# A helical minibinder against an ArpU family transcriptional regulator

A tyrosine on one of the target's helices stood at the centre of this site, with aromatic and aliphatic side chains of the binder gathered around it. The target was a bacterial transcriptional regulator of the ArpU family, and the starting design was a minibinder of 66 residues.

Target sequence: MQLFPDIDDKKTKQNARNLLKKYRRLQRIAGTPQFNITSPIIKEVPIQHTNTHRSQQHFIRKIDAEKEKLKIDNALARLSLINRQLLYYTYCSVEKKTNVWIASELGYSVSNVETLKCVALLEFAEAYESGLLQCYKSATD

Starting design: MTPEEIRAEIAALAYFFFGLTPNDPEYAELSARLEEIYARGEGNEPLRRREKREALRRADRRRRAQ

The predicted pose of the binder on its target:
């Protein structure tokens, strides 16, 4: 029989932050076509393996980045509007926004933004891939 | 902001906040309202932010009612 362990909020939030910090890089990789070398090859000319390996690696990287980005997008879509906005401006917008900027944009105090971001990170971790980012407290602690 | 920058921002907000693309019927109304708000430019930033919050809240209520 499994115990029902308590969530370690601090570690869970850190996992969520670590993943979300990658979002802008994932978006750059997924949005950039990397197959220019293979596109001009005409069928009558023999296919060369040298550039094909690099093009396959870039294409695989793009697909992997798009998959990871979509996992994040799907988790964000499960959050309330306010929690989506908080994480979007922090991790997904073209320029990262400060808590002060977000507070002004959303009509909250800076202290409220900090508190709401903690909640948003925990909800994101719960929503991401069926709770994959959630950490549990050690039984010895 | 240039008109292209405004349109890109609106597309990003519609997608990230509501899962909307330009082909969705709800997109046209939201984007038209946001363009109107962004086109005011500087001068009364607190009002512009309040109007933007109101527009996004309205879109959220509509999405939930589905």
């Amino acid at each position: 029989m499994q115990l029902f362990p308590d969530i370690d909020d601090k570690k869970t939030k850190q996992n969520a932050r670590n993943l979300l910090k990658k979002y802008r890089r994932l978006q750059r990789i997924a949005g950039t076509p990397q197959f220019n070398i293979t596109s001009p090859i005409i069928k009558e000319v023999p296919i060369q393996h040298t550039n094909t390996h690099r093009s396959q690696q870039h294409f695989i990287r793009k697909i992997d980045a798009e998959k990871e980005k979509l996992k994040i997008d799907n988790a964000l879509a499960r959050l309330s509007l306010i929690n989506r906005q908080l994480l979007y401006y922090t991790y997904c917008s073209v320029e990262k926004k400060t808590n002060v900027w977000i507070a002004s944009e959303l009509g909250y105090s800076v202290s409220n933004v900090e508190t709401l971001k903690c909640v948003a990170l925990l909800e994101f971790a719960e929503a991401y891939e069926s709770g994959l980012l959630q950490c549990y407290k050690s039984a010895t602690d | 902001m240039t008109p292209e920058e405004i349109r890109a921002e609106i597309a990003a907000l519609a997608y990230f906040f509501f899962g909307l693309t330009p082909n969705d019927p709800e997109y046209a109304e939201l984007s038209a309202r946001l363009e109107e708000i962004y086109a005011r430019g500087e001068g009364n930033e607190p009002l512009r932010r309040r109007e933007k919050r109101e527009a996004l809240r309205r879109a959220d209520r509509r999405r939930r009612a589905q």

Every structure and outcome described here was computed, and none was confirmed by experiment.

At the start, the binder's first helix laid Leu13, Phe16 and Phe17 against that tyrosine, Tyr88, while binder Phe18 met target Leu81 and binder Tyr15 hydrogen-bonded to target Asp73. The third helix presented Arg49, Lys52 and Arg53 to the end of a target helix formed by Ser104, Glu105 and Leu106. Each mutant was made from, and compared with, the parent sequence, meaning the best design up to that point.

## The binder's third helix

The predicted effect on affinity of changing arginine 53 to threonine was strongly detrimental. The binder's Arg53 had hydrogen-bonded to the backbone of target Ser104 and Glu105 and rested against Leu106. The mutant could not be placed on the target with confidence. Helix ends often expose carbonyl oxygens that suit arginine, and threonine was probably too short to reach them.

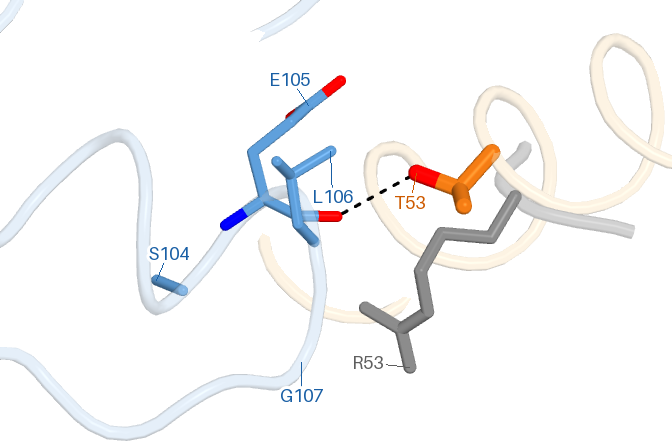
Arginine 53 to threonine, with the old side chain in gray, the new one in orange, and target Ser104, Glu105, Leu106 and Gly107 in blue. The close-ups each come from a single predicted structure, whose polar contacts are dashed; the text counts only contacts that most of the models share.

The arginine 49 to histidine mutant was predicted to lose much of its affinity for the target. In the parent sequence, Arg49 lay against target Ser104 and Glu105 and formed a salt bridge with the glutamate. Histidine is shorter, less flexible and mostly uncharged, but without a reliable model of the complex it was unclear which difference mattered.

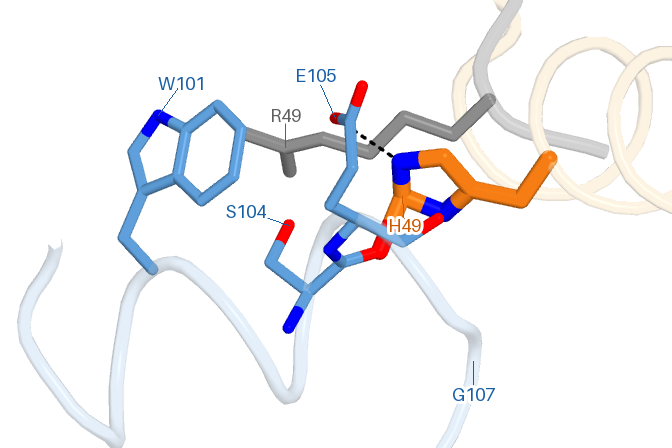
Arginine 49 to histidine, beside target Trp101, Ser104, Glu105 and Gly107.

Carrying alanine 59 to leucine, the binder was expected to attach more firmly. Neither residue kept a steady contact with the target, so the contacts did not explain the gain. Leucine may have helped the third helix settle within the binder's own fold. This mutant became the parent sequence.

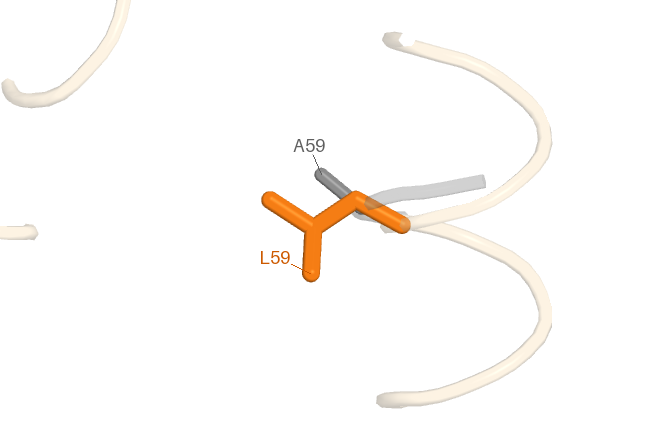
Alanine 59 to leucine, with no target residue near enough to be drawn.

## The aromatic cluster and the helix end at target Glu105

The computed effect on affinity of phenylalanine 17 to leucine, together with arginine 49 to histidine, was severely detrimental. Binder Phe17 had nestled among target Leu81, Gln85, Tyr88 and Tyr89, with a backbone hydrogen bond to Arg84. No dependable pose emerged for the mutant. Leucine may have filled that space poorly, but the histidine had already been very damaging alone.

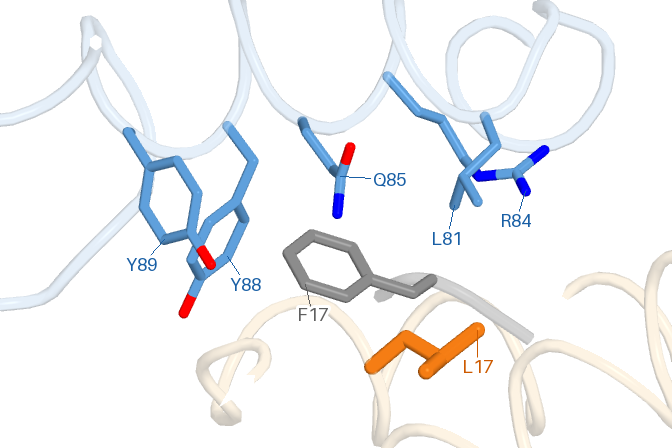
Phenylalanine 17 to leucine, among target Leu81, Arg84, Gln85, Tyr88 and Tyr89.

The mutant combining phenylalanine 17 to tyrosine with arginine 53 to aspartate was predicted to lose a great deal of affinity. Its position on the target was uncertain. Tyrosine added a hydroxyl to a closely surrounded ring, while aspartate could not donate the hydrogen bonds that Arg53 had made to the target backbone. Either could have been responsible.

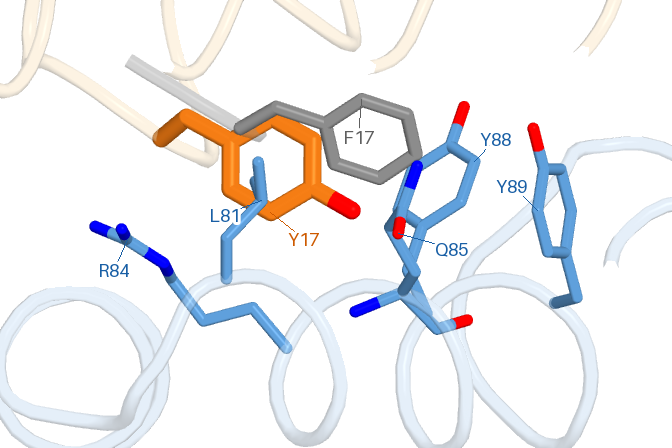
Phenylalanine 17 to tyrosine, with target Leu81, Arg84, Gln85, Tyr88 and Tyr89.

With arginine 53 changed to asparagine, the binder was expected to attach far less firmly. Asn53 kept a hydrogen bond to the backbone of target Glu105, but lost the one to Ser104 and the packing against Glu105, Leu106 and Gly107 seen in the parent sequence. This suggested that the position needed arginine's length as well as its ability to donate hydrogen bonds.

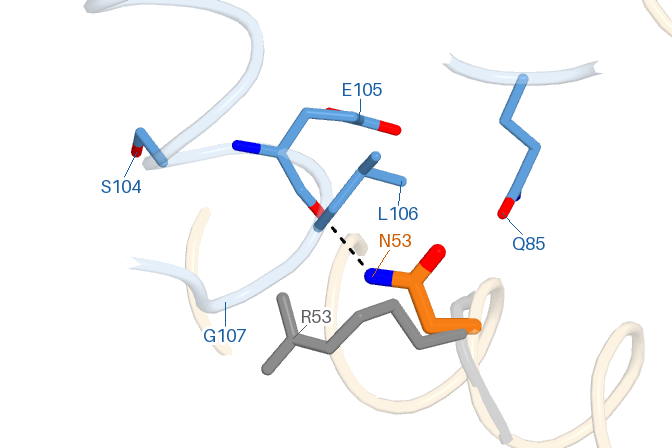
Arginine 53 to asparagine, near target Gln85, Ser104, Glu105, Leu106 and Gly107.

Pairing phenylalanine 17 to glutamine with arginine 53 to methionine had a strongly detrimental effect on predicted affinity. The complex could not be modelled with confidence. Glutamine put a polar amide where a hydrophobic ring had been, and methionine offered length without arginine's hydrogen-bonding tip, but their separate costs were unknown.

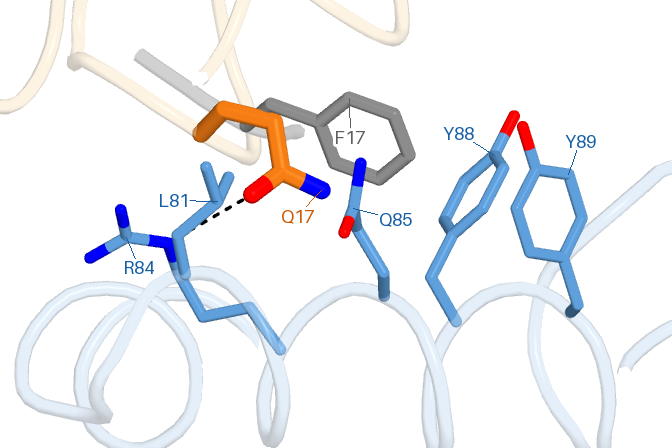
Phenylalanine 17 to glutamine, among target Leu81, Arg84, Gln85, Tyr88 and Tyr89.

The mutant with phenylalanine 16 to tryptophan and arginine 49 to glutamate was computed to lose affinity heavily. Binder Phe16 had fitted against target Tyr23, Tyr88 and Cys92, and the mutant had no convincing placement. The larger ring might have crowded that patch, or the new glutamate might have repelled target Glu105.

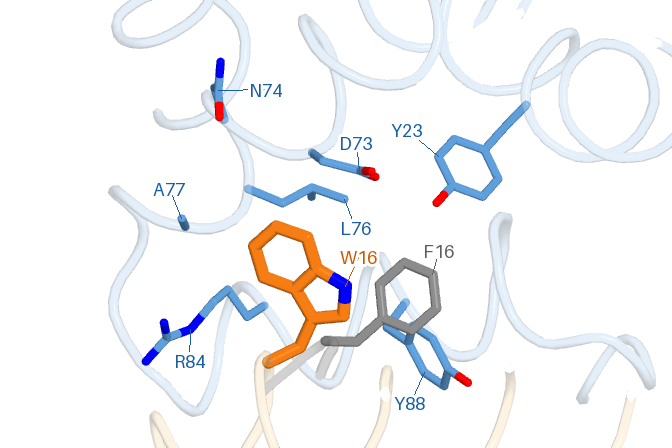
Phenylalanine 16 to tryptophan, with target residues including Tyr23, Asp73, Leu76, Arg84 and Tyr88.

Carrying arginine 49 to histidine alone, now in the parent sequence containing Leu59, the binder was expected to hold on much less firmly. Here Arg49 had hydrogen-bonded to the backbone of target Ser104 and leaned on Ser104 and Glu105. His49 instead touched target Trp101 and Glu105 and hydrogen-bonded to the latter. These new contacts evidently did not make up for replacing the arginine.

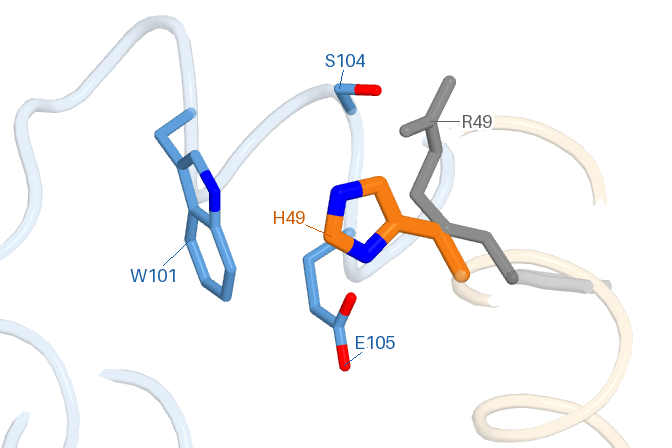
Arginine 49 to histidine, beside target Trp101, Ser104 and Glu105.

The modelled effect on affinity of phenylalanine 17 to asparagine was sharply detrimental. No trustworthy pose was found, and this time the loss could be assigned to position 17 alone. A small polar amide probably could not replace the broad nonpolar surface that the ring had offered to target Leu81, Tyr88 and Tyr89.

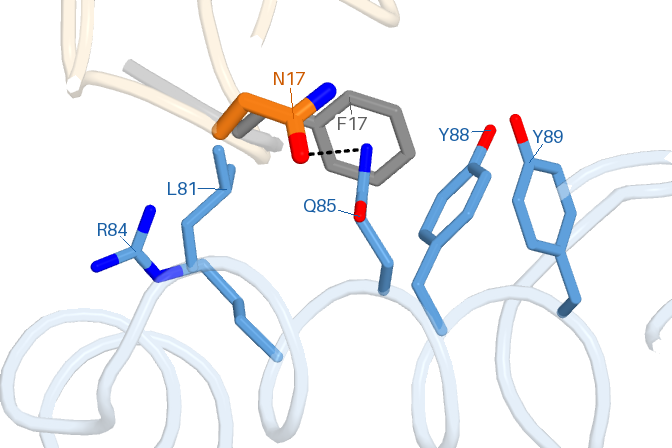
Phenylalanine 17 to asparagine, with target Leu81, Arg84, Gln85, Tyr88 and Tyr89.

## Around target Leu81 and Tyr88

The aspartate 60 to glutamate mutant was predicted to keep roughly the affinity of the parent sequence. Both side chains reached from the third helix to rest on target Leu81, so the extra methylene preserved the contact and the charge. The mutation was not carried forward.

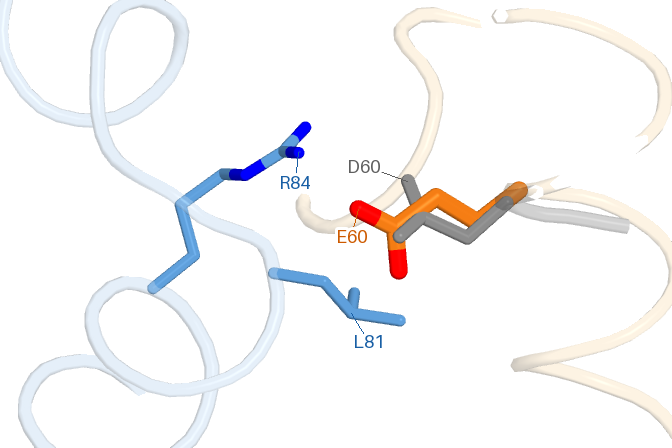
Aspartate 60 to glutamate, beside target Leu81 and Arg84.

With alanine 12 to glycine and arginine 57 to alanine, the binder was expected to attach far less firmly. Position 12 only grazed target Tyr88 before and after, while position 57 lost its faint contact with target Leu81 and Leu106. The whole binder shifted, however. Its Glu5 met target Val94 and its Glu9 hydrogen-bonded to Tyr88, but its Phe18 left Leu81 and its Arg49 stopped packing against Ser104 and Glu105. Glycine may have loosened the first helix, or Arg57 may have helped hold the pose.

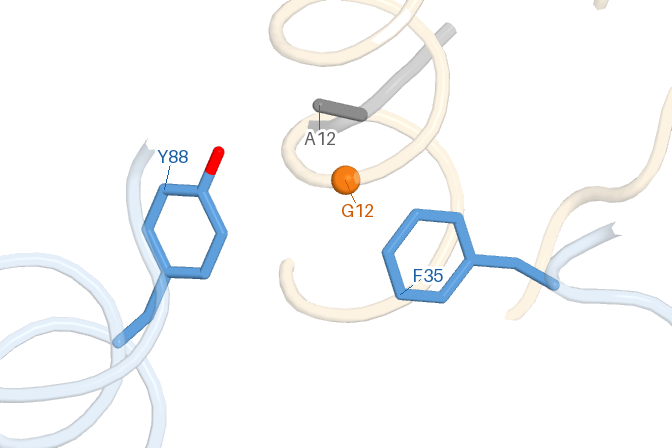
Alanine 12 to glycine, near target Phe35 and Tyr88.

The predicted effect on affinity of phenylalanine 16 to tyrosine plus arginine 49 to histidine was highly detrimental. The mutant could not be positioned reliably, so it was unknown how a hydroxyl would sit beside target Tyr23, Tyr88 and Cys92. Since the histidine alone caused a large loss, this said little about tyrosine.

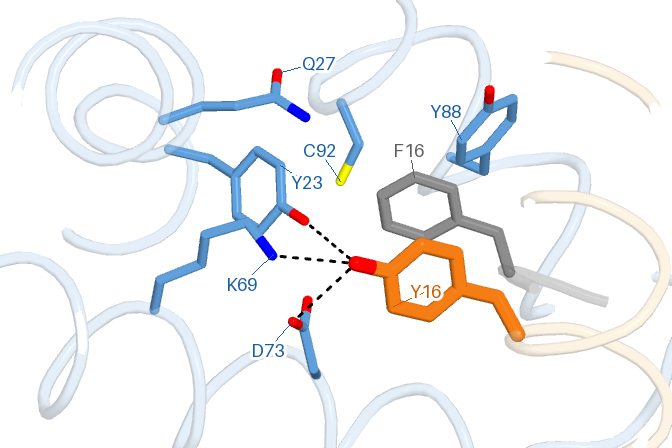
Phenylalanine 16 to tyrosine, with target residues including Tyr23, Asp73, Tyr88 and Cys92.

The leucine 56 to phenylalanine mutant was predicted to gain affinity for the target. On the third helix, both side chains only brushed target Leu81 and Gln85, so no new contact accounted for the gain. The larger hydrophobic ring may have filled space better at the edge of the interface. This mutant became the parent sequence.

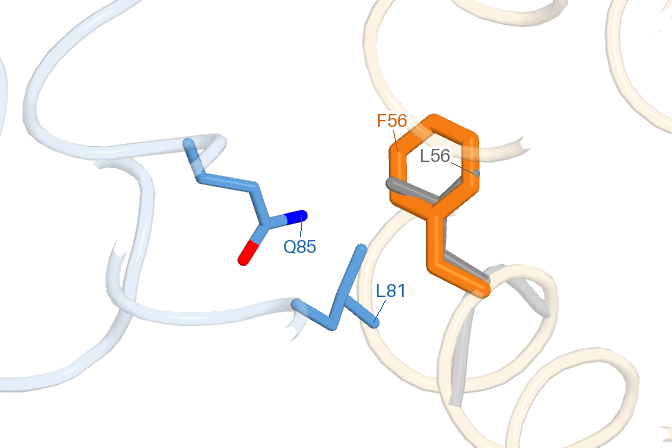
Leucine 56 to phenylalanine, beside target Leu81 and Gln85.

Carrying phenylalanine 56 to arginine, the binder was expected to attach much less firmly. Although the ring had touched the target only lightly, its replacement left no credible pose. With phenylalanine ahead of leucine and arginine far behind, the position seemed to prefer hydrophobic bulk, and a positive charge near target Arg84 may have added to the cost.

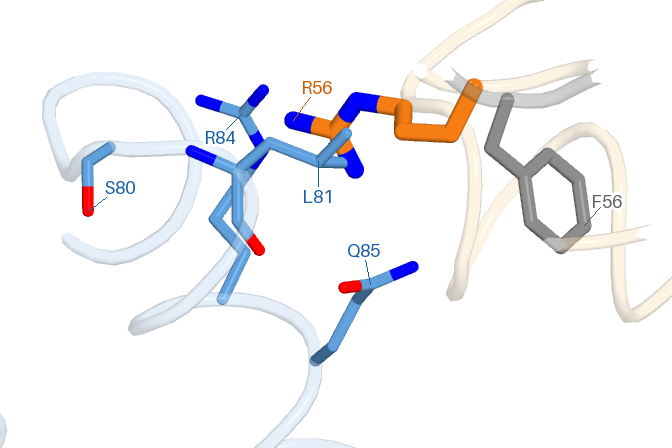
Phenylalanine 56 to arginine, laid onto the earlier design's pose, with target Ser80, Leu81, Arg84 and Gln85.

## Polar contacts at target Ser104 and Tyr89

Essentially no effect on affinity was expected from arginine 49 to glutamine. Gln49 still lay against target Ser104 and Glu105 and made a hydrogen bond to Ser104. A positive charge therefore seemed dispensable here, provided the side chain was flexible and polar. The parent sequence kept its arginine.

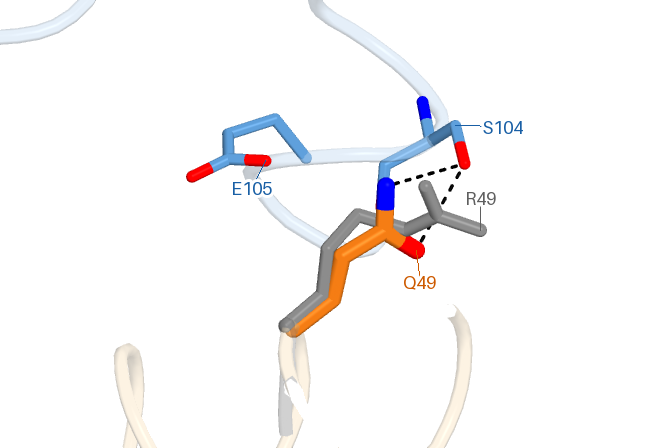
Arginine 49 to glutamine, beside target Ser104 and Glu105.

The mutant with asparagine 23 to aspartate and arginine 49 to histidine was computed to lose much of its affinity. Binder position 23, in a loop, had no lasting contact with the target in either form. His49 packed against and hydrogen-bonded to target Ser104 and Glu105, and binder Leu13 gained a contact with Tyr89. These contacts did not explain the loss, which agreed with the other histidine mutants, though a contribution from the aspartate could not be excluded.

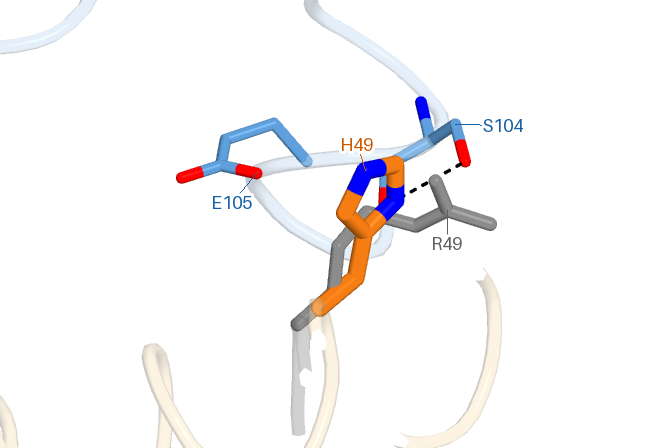
Arginine 49 to histidine, with target Ser104 and Glu105.

Carrying leucine 13 to glutamate and arginine 33 to glutamate, the binder was predicted to attach more firmly. Leu13 had rested on target Tyr88. Glu13 kept that contact and also packed against and hydrogen-bonded to Tyr89, whose hydroxyl is a natural partner for a carboxylate. Elsewhere, binder Arg48 gained a salt bridge with target Glu105, and Arg53 gained packing against the same residue. Position 33, on the second helix, made no steady target contact before or after. Glu13 offered the more visible explanation, but neither mutation was tested alone, and both were kept.

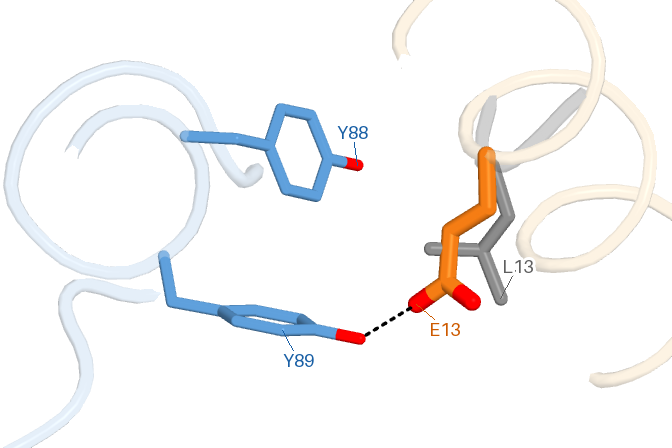
Leucine 13 to glutamate, beside target Tyr88 and Tyr89.

## The interface as a whole

That mutant was the best design, with a confidently modelled interface and far better predicted binding than the start. It combined alanine 59 to leucine, leucine 56 to phenylalanine, leucine 13 to glutamate and arginine 33 to glutamate.

Final design: MTPEEIRAEIAAEAYFFFGLTPNDPEYAELSAELEEIYARGEGNEPLRRREKREAFRRLDRRRRAQ

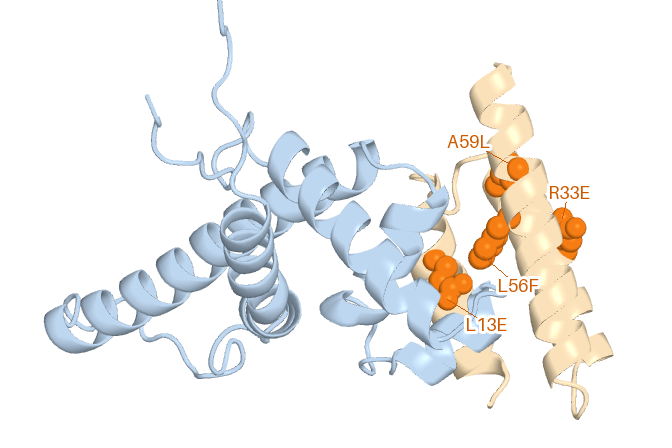
The whole final complex, with the target in pale blue, the binder in pale orange, and the side chains that differ from the start as orange spheres.

On the binder's first helix, the predictions favored an aromatic cluster: Phe17 among target Leu81, Gln85, Tyr88 and Tyr89, Phe16 against Tyr23, Tyr88 and Cys92, and Phe18 on Leu81. The evidence was firmest for Phe17, since Phe16 was changed only in double mutants and Phe18 never was. Beside them, glutamate at position 13 supplied both packing and a hydrogen bond to target Tyr89, in a gain shared with Glu33.

On the third helix, they favored arginine at position 53, long enough to bond with the backbone of target Ser104 and Glu105 and lie along Leu106 and Gly107. Position 49 accepted a flexible polar residue, arginine or glutamine, while binder Arg48 and Lys52 paired with the charge of target Glu105. Position 60 took either aspartate or glutamate. Larger hydrophobic residues, phenylalanine at 56 and leucine at 59, were preferred despite little or no direct contact.

The predictions argued against a small polar residue at binder position 17, shorter side chains at 53, histidine at 49, arginine at 56, and the combination of glycine at 12 with alanine at 57.